Mutating a nanobody against an Htaa domain-containing protein

The target is an Htaa domain-containing protein from Actinomycetes.

Target sequence: MSRQPGALRWAVKQSFVRYVRVLAAGTCETSGGAELHPGEVIEFPLLAAARAGGRWELNFAGGVRFIAHHGALDVTLSGLRLDLGPDGGSISIAVGDNRLTIASLPPSEPEERDRSLRWQALLPSLTEAGVEVFGSVYAAGIELAPLDAAVPIDS

Starting nanobody, numbered sequentially along the chain: QVQLVESGGGLVQAGDSLRLSCAASGRKLFALNMAWFRQAPGKEREFVAAIRGLDGSTYYADSVRGRFTISKDNAKNTVNLRMNSLKSEDTAIYYCAAMSLAFNIGYVSEEIVSYWGQGTQVTVSS

Backbone model:
Amino acid sequence: MSRQPGALRWAVKQSFVRYVRVLAAGTCETSGGAELHPGEVIEFPLLAAARAGGRWELNFAGGVRFIAHHGALDVTLSGLRLDLGPDGGSISIAVGDNRLTIASLPPSEPEERDRSLRWQALLPSLTEAGVEVFGSVYAAGIELAPLDAAVPIDS
Amino acid sequence: QVQLVESGGGLVQAGDSLRLSCAASGRKLFALNMAWFRQAPGKEREFVAAIRGLDGSTYYADSVRGRFTISKDNAKNTVNLRMNSLKSEDTAIYYCAAMSLAFNIGYVSEEIVSYWGQGTQVTVSS
């Protein structure tokens, strides 16, 4: 019986994605193993998972690029990392050789299901630093799309 | 909360070189796209050069391409403009500018700038 690989499933911000793809005649391009699914959900493959002190650090492969206004708007999310724990967490992205925390996550504990640890419907809140990633059109503290993450359990 | 402070301006002679620096506080420069603009007396402010936070790629106005070099130092949280072969038409107030990572630096305009410095004067005499 083969084990399903781990992943992050996330629509980012549904109103932003719809604006880019529908209203602004733009594109949403995935790369590096990331895949776009129905409902504007992007799936990023799990690259690595680490646990320490009741916290999880999950790193995901691939990226997504949103282009609109004939190239004037150009947003890239890649090197996604989740930091998850009982007192809260965060989402960060790679920017060159640096890391930028773009949203906070609520306190969470994974559920064991189907030989995986799963976090479901975690609701991100945009950070001050994350405002600049989306063209400063959203205020800090606004809600982004809920996300799901899964990590296979070895036996 | 981003503050930008330019330095390095002054009086120089045509053909000289000059290096402007812009120190940023309140935000790390890698999380922003950065640019230089300038305003000559009696003229509108114009784009000079930009550097992309994501990958460090650069864009230049045609009037300065080959003479000016924009660069950044993430450790010092500064963006720099090295100006070579200066001409009298380069005389202007030079402004440091910052904008969202979401905007392509090939389409830089004043409308997308989120933060401005106060400017530093560069005067090129013969």

Every structure and outcome here is a computed prediction, and none rests on a binding measurement.

Step 1. In the binder's CDR3, Asn104 lies against target Ala72 and hydrogen-bonds to the backbone of Gly71 and Ala72. What does N104Q do?

Result: The predicted effect is negative, and the variant cannot be placed reliably on the target. Glutamine keeps the amide but is one carbon longer, so it may overshoot the nearby backbone. The starting design remains the running best.

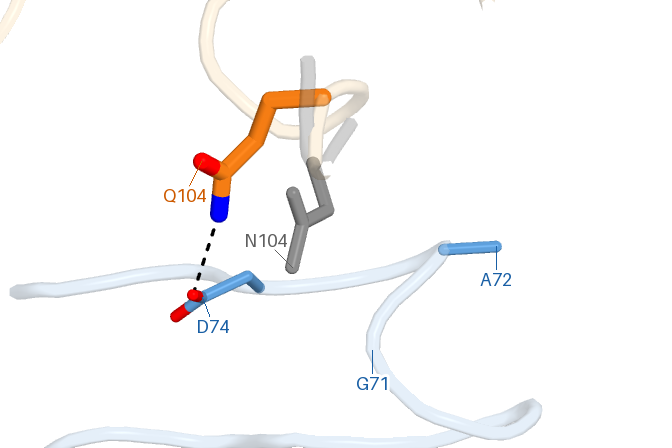
N104Q near target Gly71, Ala72 and Asp74, with the old side chain gray, the new one orange and target residues blue. Each close-up shows one of several predicted models, with close polar atoms joined by dashes; the text counts only contacts that most of the models share.

Step 2. Binder Leu32, in CDR1, rests against target Glu132, while Arg52, in CDR2, only grazes Asp74 and Thr76. How do L32V and R52V fare together?

Result: The pair ranks far worse and is discarded. No dependable binding geometry emerges. Valine shortens both side chains and removes a positive charge near the acidic Asp74, but either mutation could be responsible.

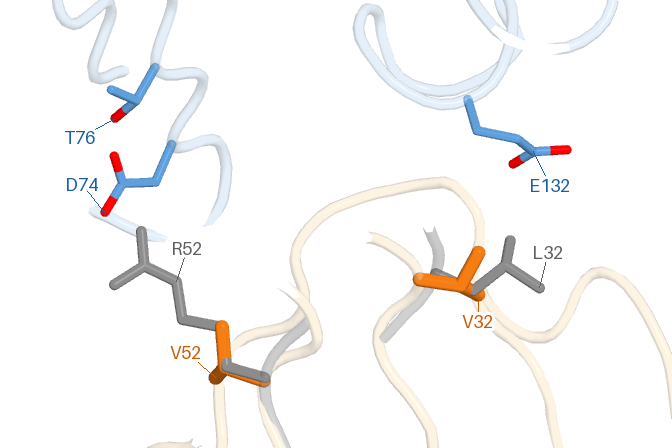
R52V and L32V overlaid on the earlier design's pose, with target Asp74, Thr76 and Glu132.

Step 3. Binder Leu32 still touches target Glu132, and Tyr107 in CDR3 contacts Gly71 and Ala72 while hydrogen-bonding to the His70 backbone. What follows from L32H with Y107S?

Result: The pair is predicted to be beneficial and becomes the running best. His32 keeps the Glu132 contact, whereas Ser107 makes no lasting contact. Binder Arg27 gains a salt bridge to target Glu128, and binder Leu54 meets Thr76. Binder Ser100 stops packing against Glu132, and binder Tyr115 loses its hydrogen bond to it. The tyrosine contacts at 107 appear dispensable, though neither mutation can be credited alone.

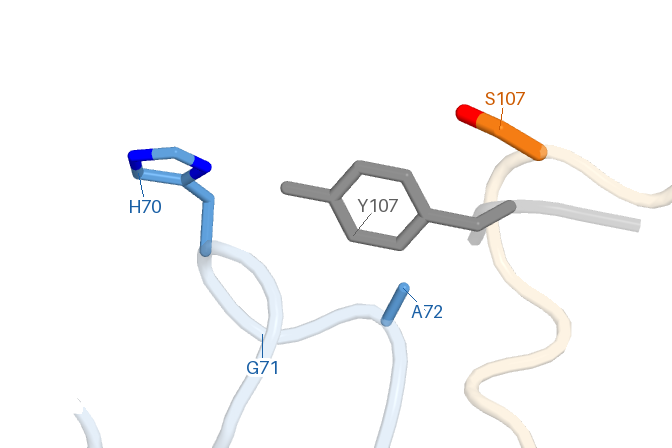
Y107S beside target His70, Gly71 and Ala72.

Step 4. Binder Phe30, in CDR1, covers target Val95, Asn98, Arg99 and Leu100, and Ala102 in CDR3 shares a backbone hydrogen bond with Asp74. What is the effect of F30M plus A102P?

Result: The variant underperforms badly in silico and is dropped. Its placement is uncertain. Proline has no backbone NH and restricts the chain, which could disrupt pairing with the target strand at Asp74, although the flexible methionine may also contribute.

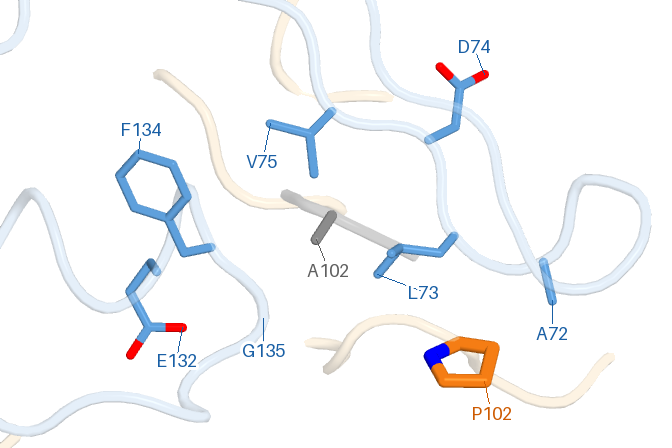
A102P overlaid on the earlier design's pose, near target Leu73, Asp74 and Glu132.

Step 5. Binder Ala102 meets target Asp74 through its backbone. What happens with A102G alone?

Result: This is predicted to be neutral, so the running best keeps alanine. Gly102 retains the Asp74 bond and adds a backbone bond to target Glu132. The methyl group seems unnecessary, yet the added bond brings no clear advantage.

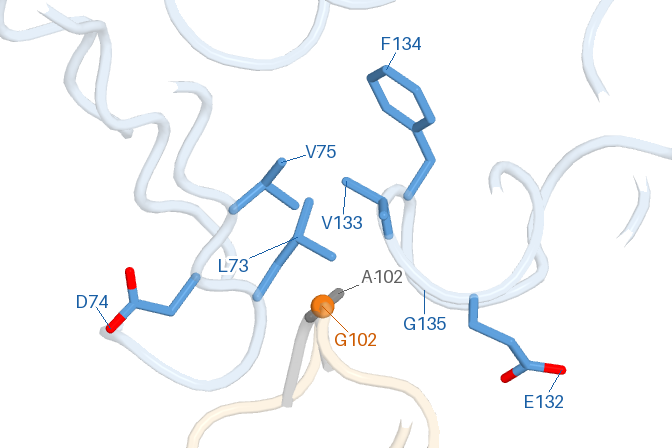
A102G among target Asp74, Val75, Glu132 and Val133.

Step 6. Binder Phe30 lies across target Val95, Asn98, Arg99 and Leu100, and His32 sits against Glu132. How does F30L with H32F compare?

Result: It ranks better, and both mutations are carried forward. Leu30 keeps these contacts except Arg99, and Phe32 stays on Glu132. Binder Ala31 now reaches target Ala129 and Glu132, while binder Ala102 gains a backbone bond to Glu132. A smaller hydrophobic residue at 30 and a nonpolar ring at 32 may together seat CDR1 more snugly against the target helix.

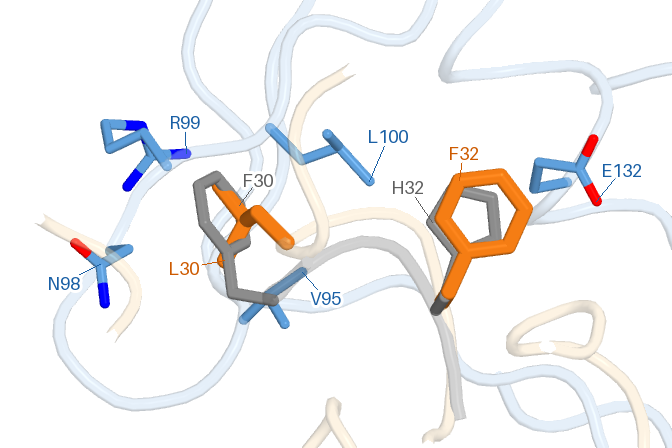
F30L and H32F with target Val95, Asn98, Arg99, Leu100 and Glu132.

Step 7. Binder Leu30 touches target Val95, Asn98 and Leu100. In CDR3, Ser100 leans on target Gly135 and hydrogen-bonds to the backbone of Glu132 and Gly135. What do L30Q and S100G do?

Result: The predicted effect is strongly negative, and neither is kept. The complex has no trustworthy arrangement. Glutamine brings a polar amide to a largely hydrophobic patch, and glycine removes a hydrogen-bonding hydroxyl, so both are plausible causes.

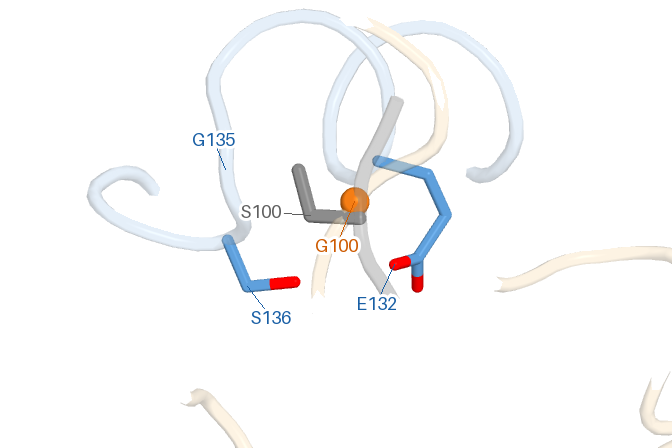
S100G next to target Glu132, Gly135 and Ser136.

Step 8. Binder Ala31, in CDR1, sits among target Leu100, Ala129 and Glu132. What does A31H change?

Result: The mutation is predicted to be severely deleterious and is left behind. His31 touches Leu100 and Ala129 but not Glu132. Binder Arg52 gains a hydrogen bond to the target Asp74 backbone, while binder Leu54 leaves Thr76. The imidazole is probably too bulky for this space and shifts the neighboring loops.

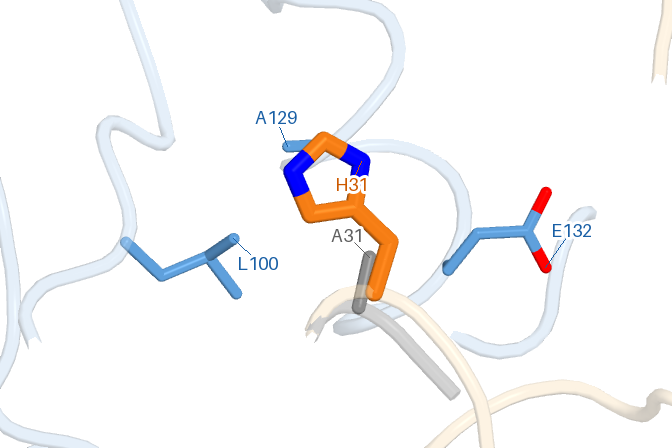
A31H with target Leu100, Ala129 and Glu132.

Step 9. In CDR3, binder Leu101 contacts target Val133 and forms a backbone bond with Glu132, while Phe103 merely brushes Ala72, Leu73 and Gly135. How do L101Y and F103I perform?

Result: Together they rank much worse, leaving the running best unchanged. The prediction settles on no reliable complex. Tyrosine may be too large and polar for leucine's place, but an effect of the branched isoleucine cannot be excluded.

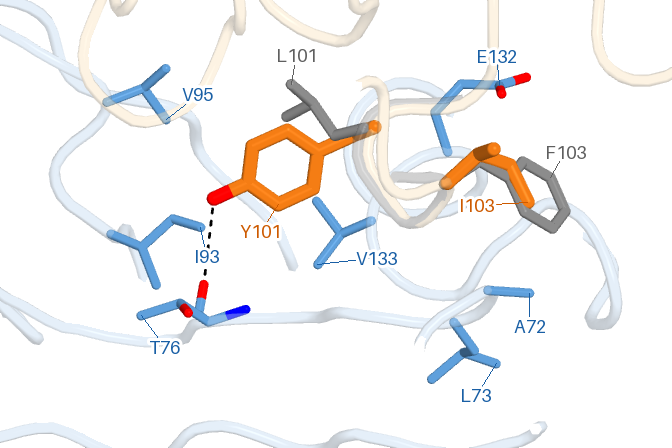
L101Y and F103I near target Ala72, Leu73, Val95, Glu132 and Val133.

Step 10. With Leu30 and Phe32 in place, binder Ala102 makes backbone bonds to target Asp74 and Glu132. What does A102G do in this setting?

Result: It outperforms the running best in silico and replaces it. Gly102 preserves the bonds to both residues. Binder Ser100 exchanges its hydrogen bond to the Glu132 backbone for bonds to the side chains of target Glu132 and Ser136. Glycine may let the loop settle differently. Since the same mutation was neutral in step 5, its value seems to depend on the surrounding sequence.

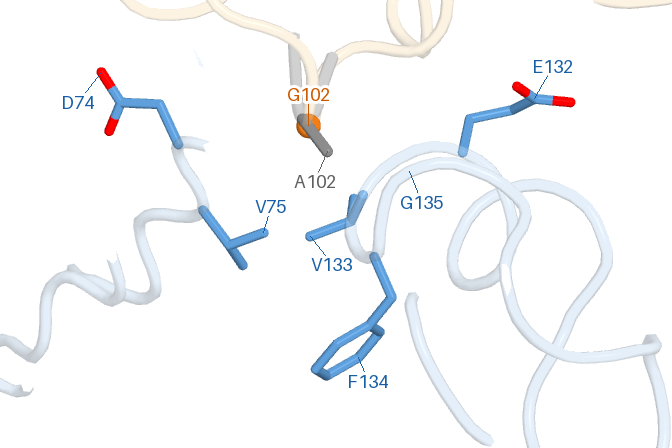
A102G with target Asp74, Glu132, Val133 and Gly135.

Step 11. Binder Phe103 rests on target Gly135. What is the effect of F103R?

Result: The predicted effect is positive, and Arg103 joins the running best. It lies along target Leu73 and hydrogen-bonds to the Gly135 backbone, although binder Leu54 loses its backbone bond to target Gly96. Arginine probably suits this spot because its aliphatic stem can pack while its tip donates hydrogen bonds, which a phenyl ring cannot.

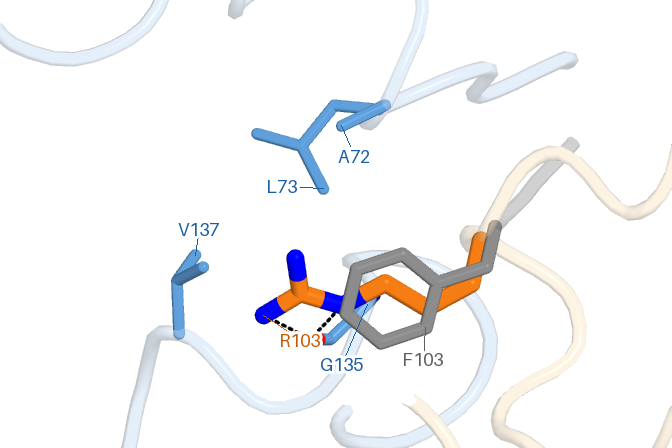
F103R beside target Ala72, Leu73, Gly135 and Val137.

Step 12. Binder Phe32 contacts target Glu132. Binder Leu101 touches Val95 and Val133 and bonds to Glu132 through the backbone. What comes of F32Y with L101D?

Result: The pair underperforms by a wide margin in silico and is not retained. Its position on the target is unresolved. Aspartate would put a negative charge among valines and close to Glu132, making it the likelier cause, though the tyrosine hydroxyl is not tested separately.

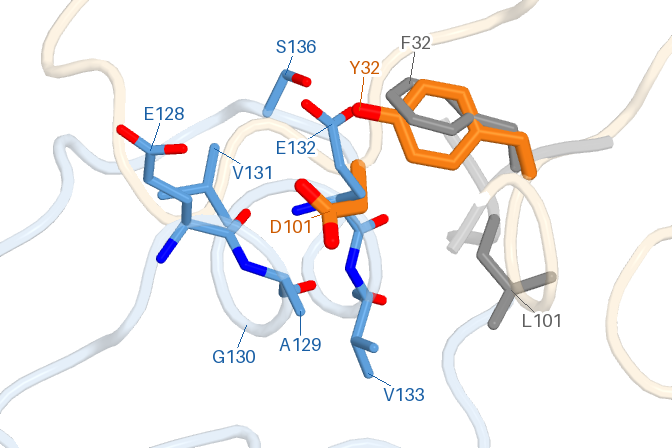
L101D and F32Y overlaid on the earlier design's pose, near target Ala129, Glu132 and Val133.

Step 13. Binder Gly53, in CDR2, has only a glancing contact with target Val95. How does G53R fare?

Result: It ranks far worse, so glycine stays. Arg53 likewise just skims Val95, and binder Leu54 gains contact with that valine. Over in CDR1, Arg27 loses its packing against target Glu128 and Glu132 and its hydrogen bond to the Glu128 backbone. Local contacts explain little here, but a long side chain might shift the way the binder sits.

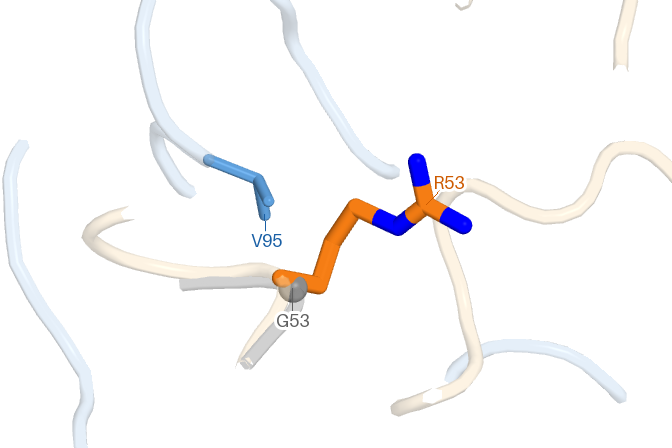
G53R next to target Val95.

Step 14. Binder Phe32 lies on target Glu132, while Arg103 contacts Leu73 and bonds to the Gly135 backbone. What do F32L and R103P do together?

Result: They are predicted to be highly deleterious and are set aside. No credible docking arrangement remains. Leucine occupied position 32 in the starting design, so suspicion falls more on proline, which removes the arginine's hydrogen-bonding tip and constrains CDR3. The pair does not isolate it, however.

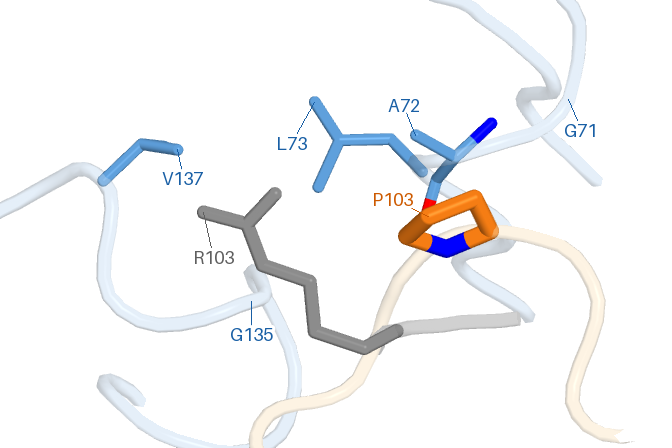
R103P overlaid on the earlier design's pose, with target Ala72, Leu73 and Gly135.

Step 15. Binder Leu54, in CDR2, sits against target Thr76. What happens with L54T?

Result: The variant ranks about the same, and the running best keeps leucine. Thr54 lightly touches target Val95 and Gly96. Binder Ala31 loses contact with target Ala129, and binder Arg103 with Leu73. These losses carry no evident cost, suggesting that position 54 has some latitude.

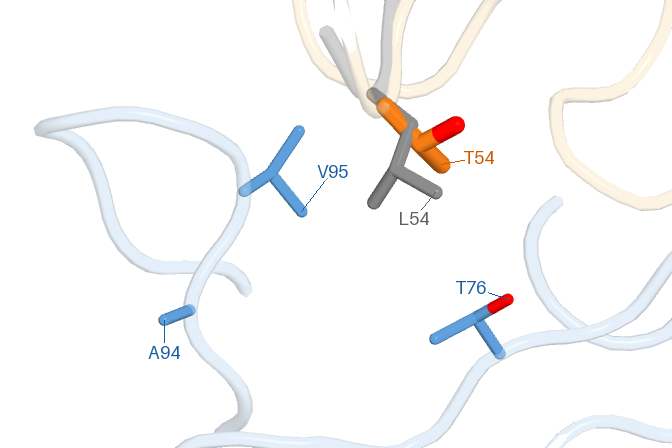
L54T near target Thr76, Ala94 and Val95.

Step 16. Binder Leu30 contacts target Val95, Asn98 and Leu100, and Gly53 is at the fringe of Val95. How does L30E with G53W compare?

Result: The predicted effect is sharply negative, and both are rejected. Glu30 retains only target Leu100, and Trp53 finds no stable partner. Binder Leu54 moves onto the patch of Val95, Asn98 and Leu100, which suggests a rearranged interface. Binder Ala31 loses Leu100, and binder Arg52 loses a salt bridge to target Asp74 along with its proximity to the like-charged Arg65. Charge at 30, bulk at 53 or both could be responsible.

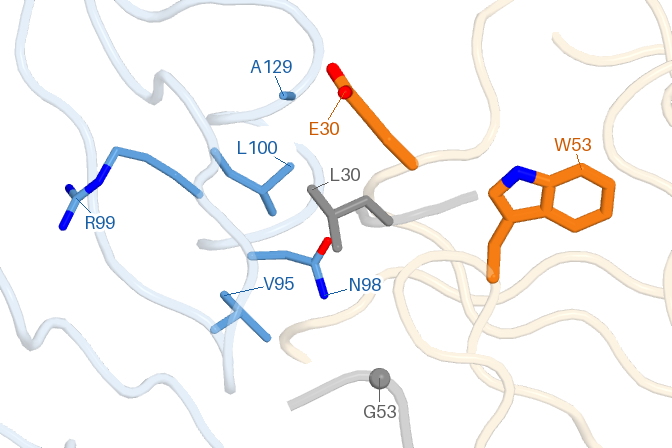
L30E and G53W with target Val95, Asn98, Arg99, Leu100 and Ala129.

Step 17. Binder Leu30 rests on target Val95, Asn98 and Leu100. What does L30F, a return to the starting residue, do?

Result: It underperforms in silico, and leucine is kept. Phe30 touches the same target residues, but binder Ala31 loses Ala129 and Glu132, and binder Arg27 no longer packs against Glu128. The larger ring probably holds CDR1 away from the helix. This single mutation supports a role for leucine in the gain at step 6.

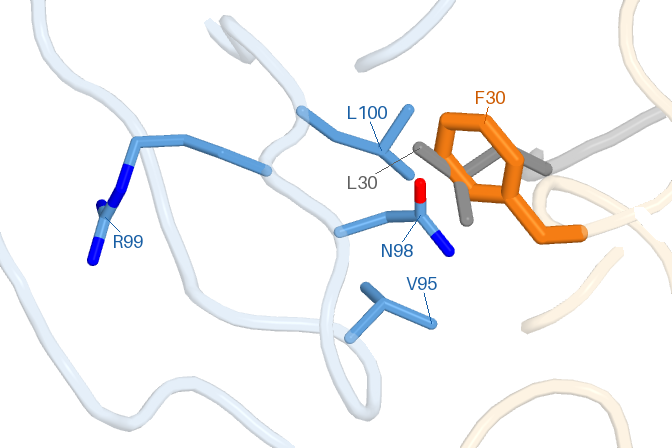
L30F against target Val95, Asn98, Arg99 and Leu100.

The overall best is the design from step 11, which carries F30L, L32F, A102G, F103R and Y107S. It ranks far better than the start, and its interface is predicted with confidence.

Final sequence: QVQLVESGGGLVQAGDSLRLSCAASGRKLLAFNMAWFRQAPGKEREFVAAIRGLDGSTYYADSVRGRFTISKDNAKNTVNLRMNSLKSEDTAIYYCAAMSLGRNIGSVSEEIVSYWGQGTQVTVSS

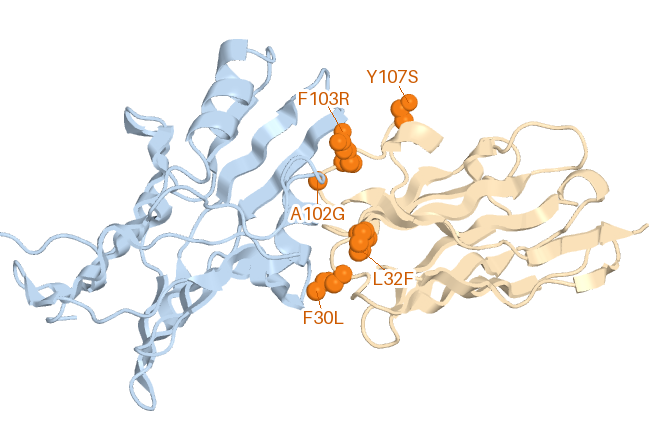
The final complex, with the target pale blue, the binder pale orange and side chains that differ from the start as orange spheres.

The predictions favor a binder whose CDR3 links the target's Gly71 to Asp74 stretch with the region around Glu132. Binder position 102 bonds to both through its backbone and does best as glycine in the final setting. Around it, the models favor a small hydroxyl at 100 for target Glu132 and Ser136, and leucine at 101 for Val95 and Val133. They also prefer arginine at 103 for Leu73 and the Gly135 backbone, and asparagine over glutamine at 104 for Gly71 and Ala72.

In CDR1, the predictions favor leucine at 30 on the target's Val95 and Leu100 patch, with a small alanine at 31. The best design also places Phe32 against target Glu132 and forms salt bridges from binder Arg27 to Glu128 and Glu132, and from binder Arg52 to Asp74. Position 54 accepts threonine, and 107 appears to need no target contact.

The predictions argue against histidine at 31, arginine at 53 and phenylalanine at 30. With less certainty, since these appear only in paired mutations, they also disfavor proline at 102 or 103, polar or charged residues at 30 and 101, glycine at 100, tryptophan at 53 and valine at 32 or 52.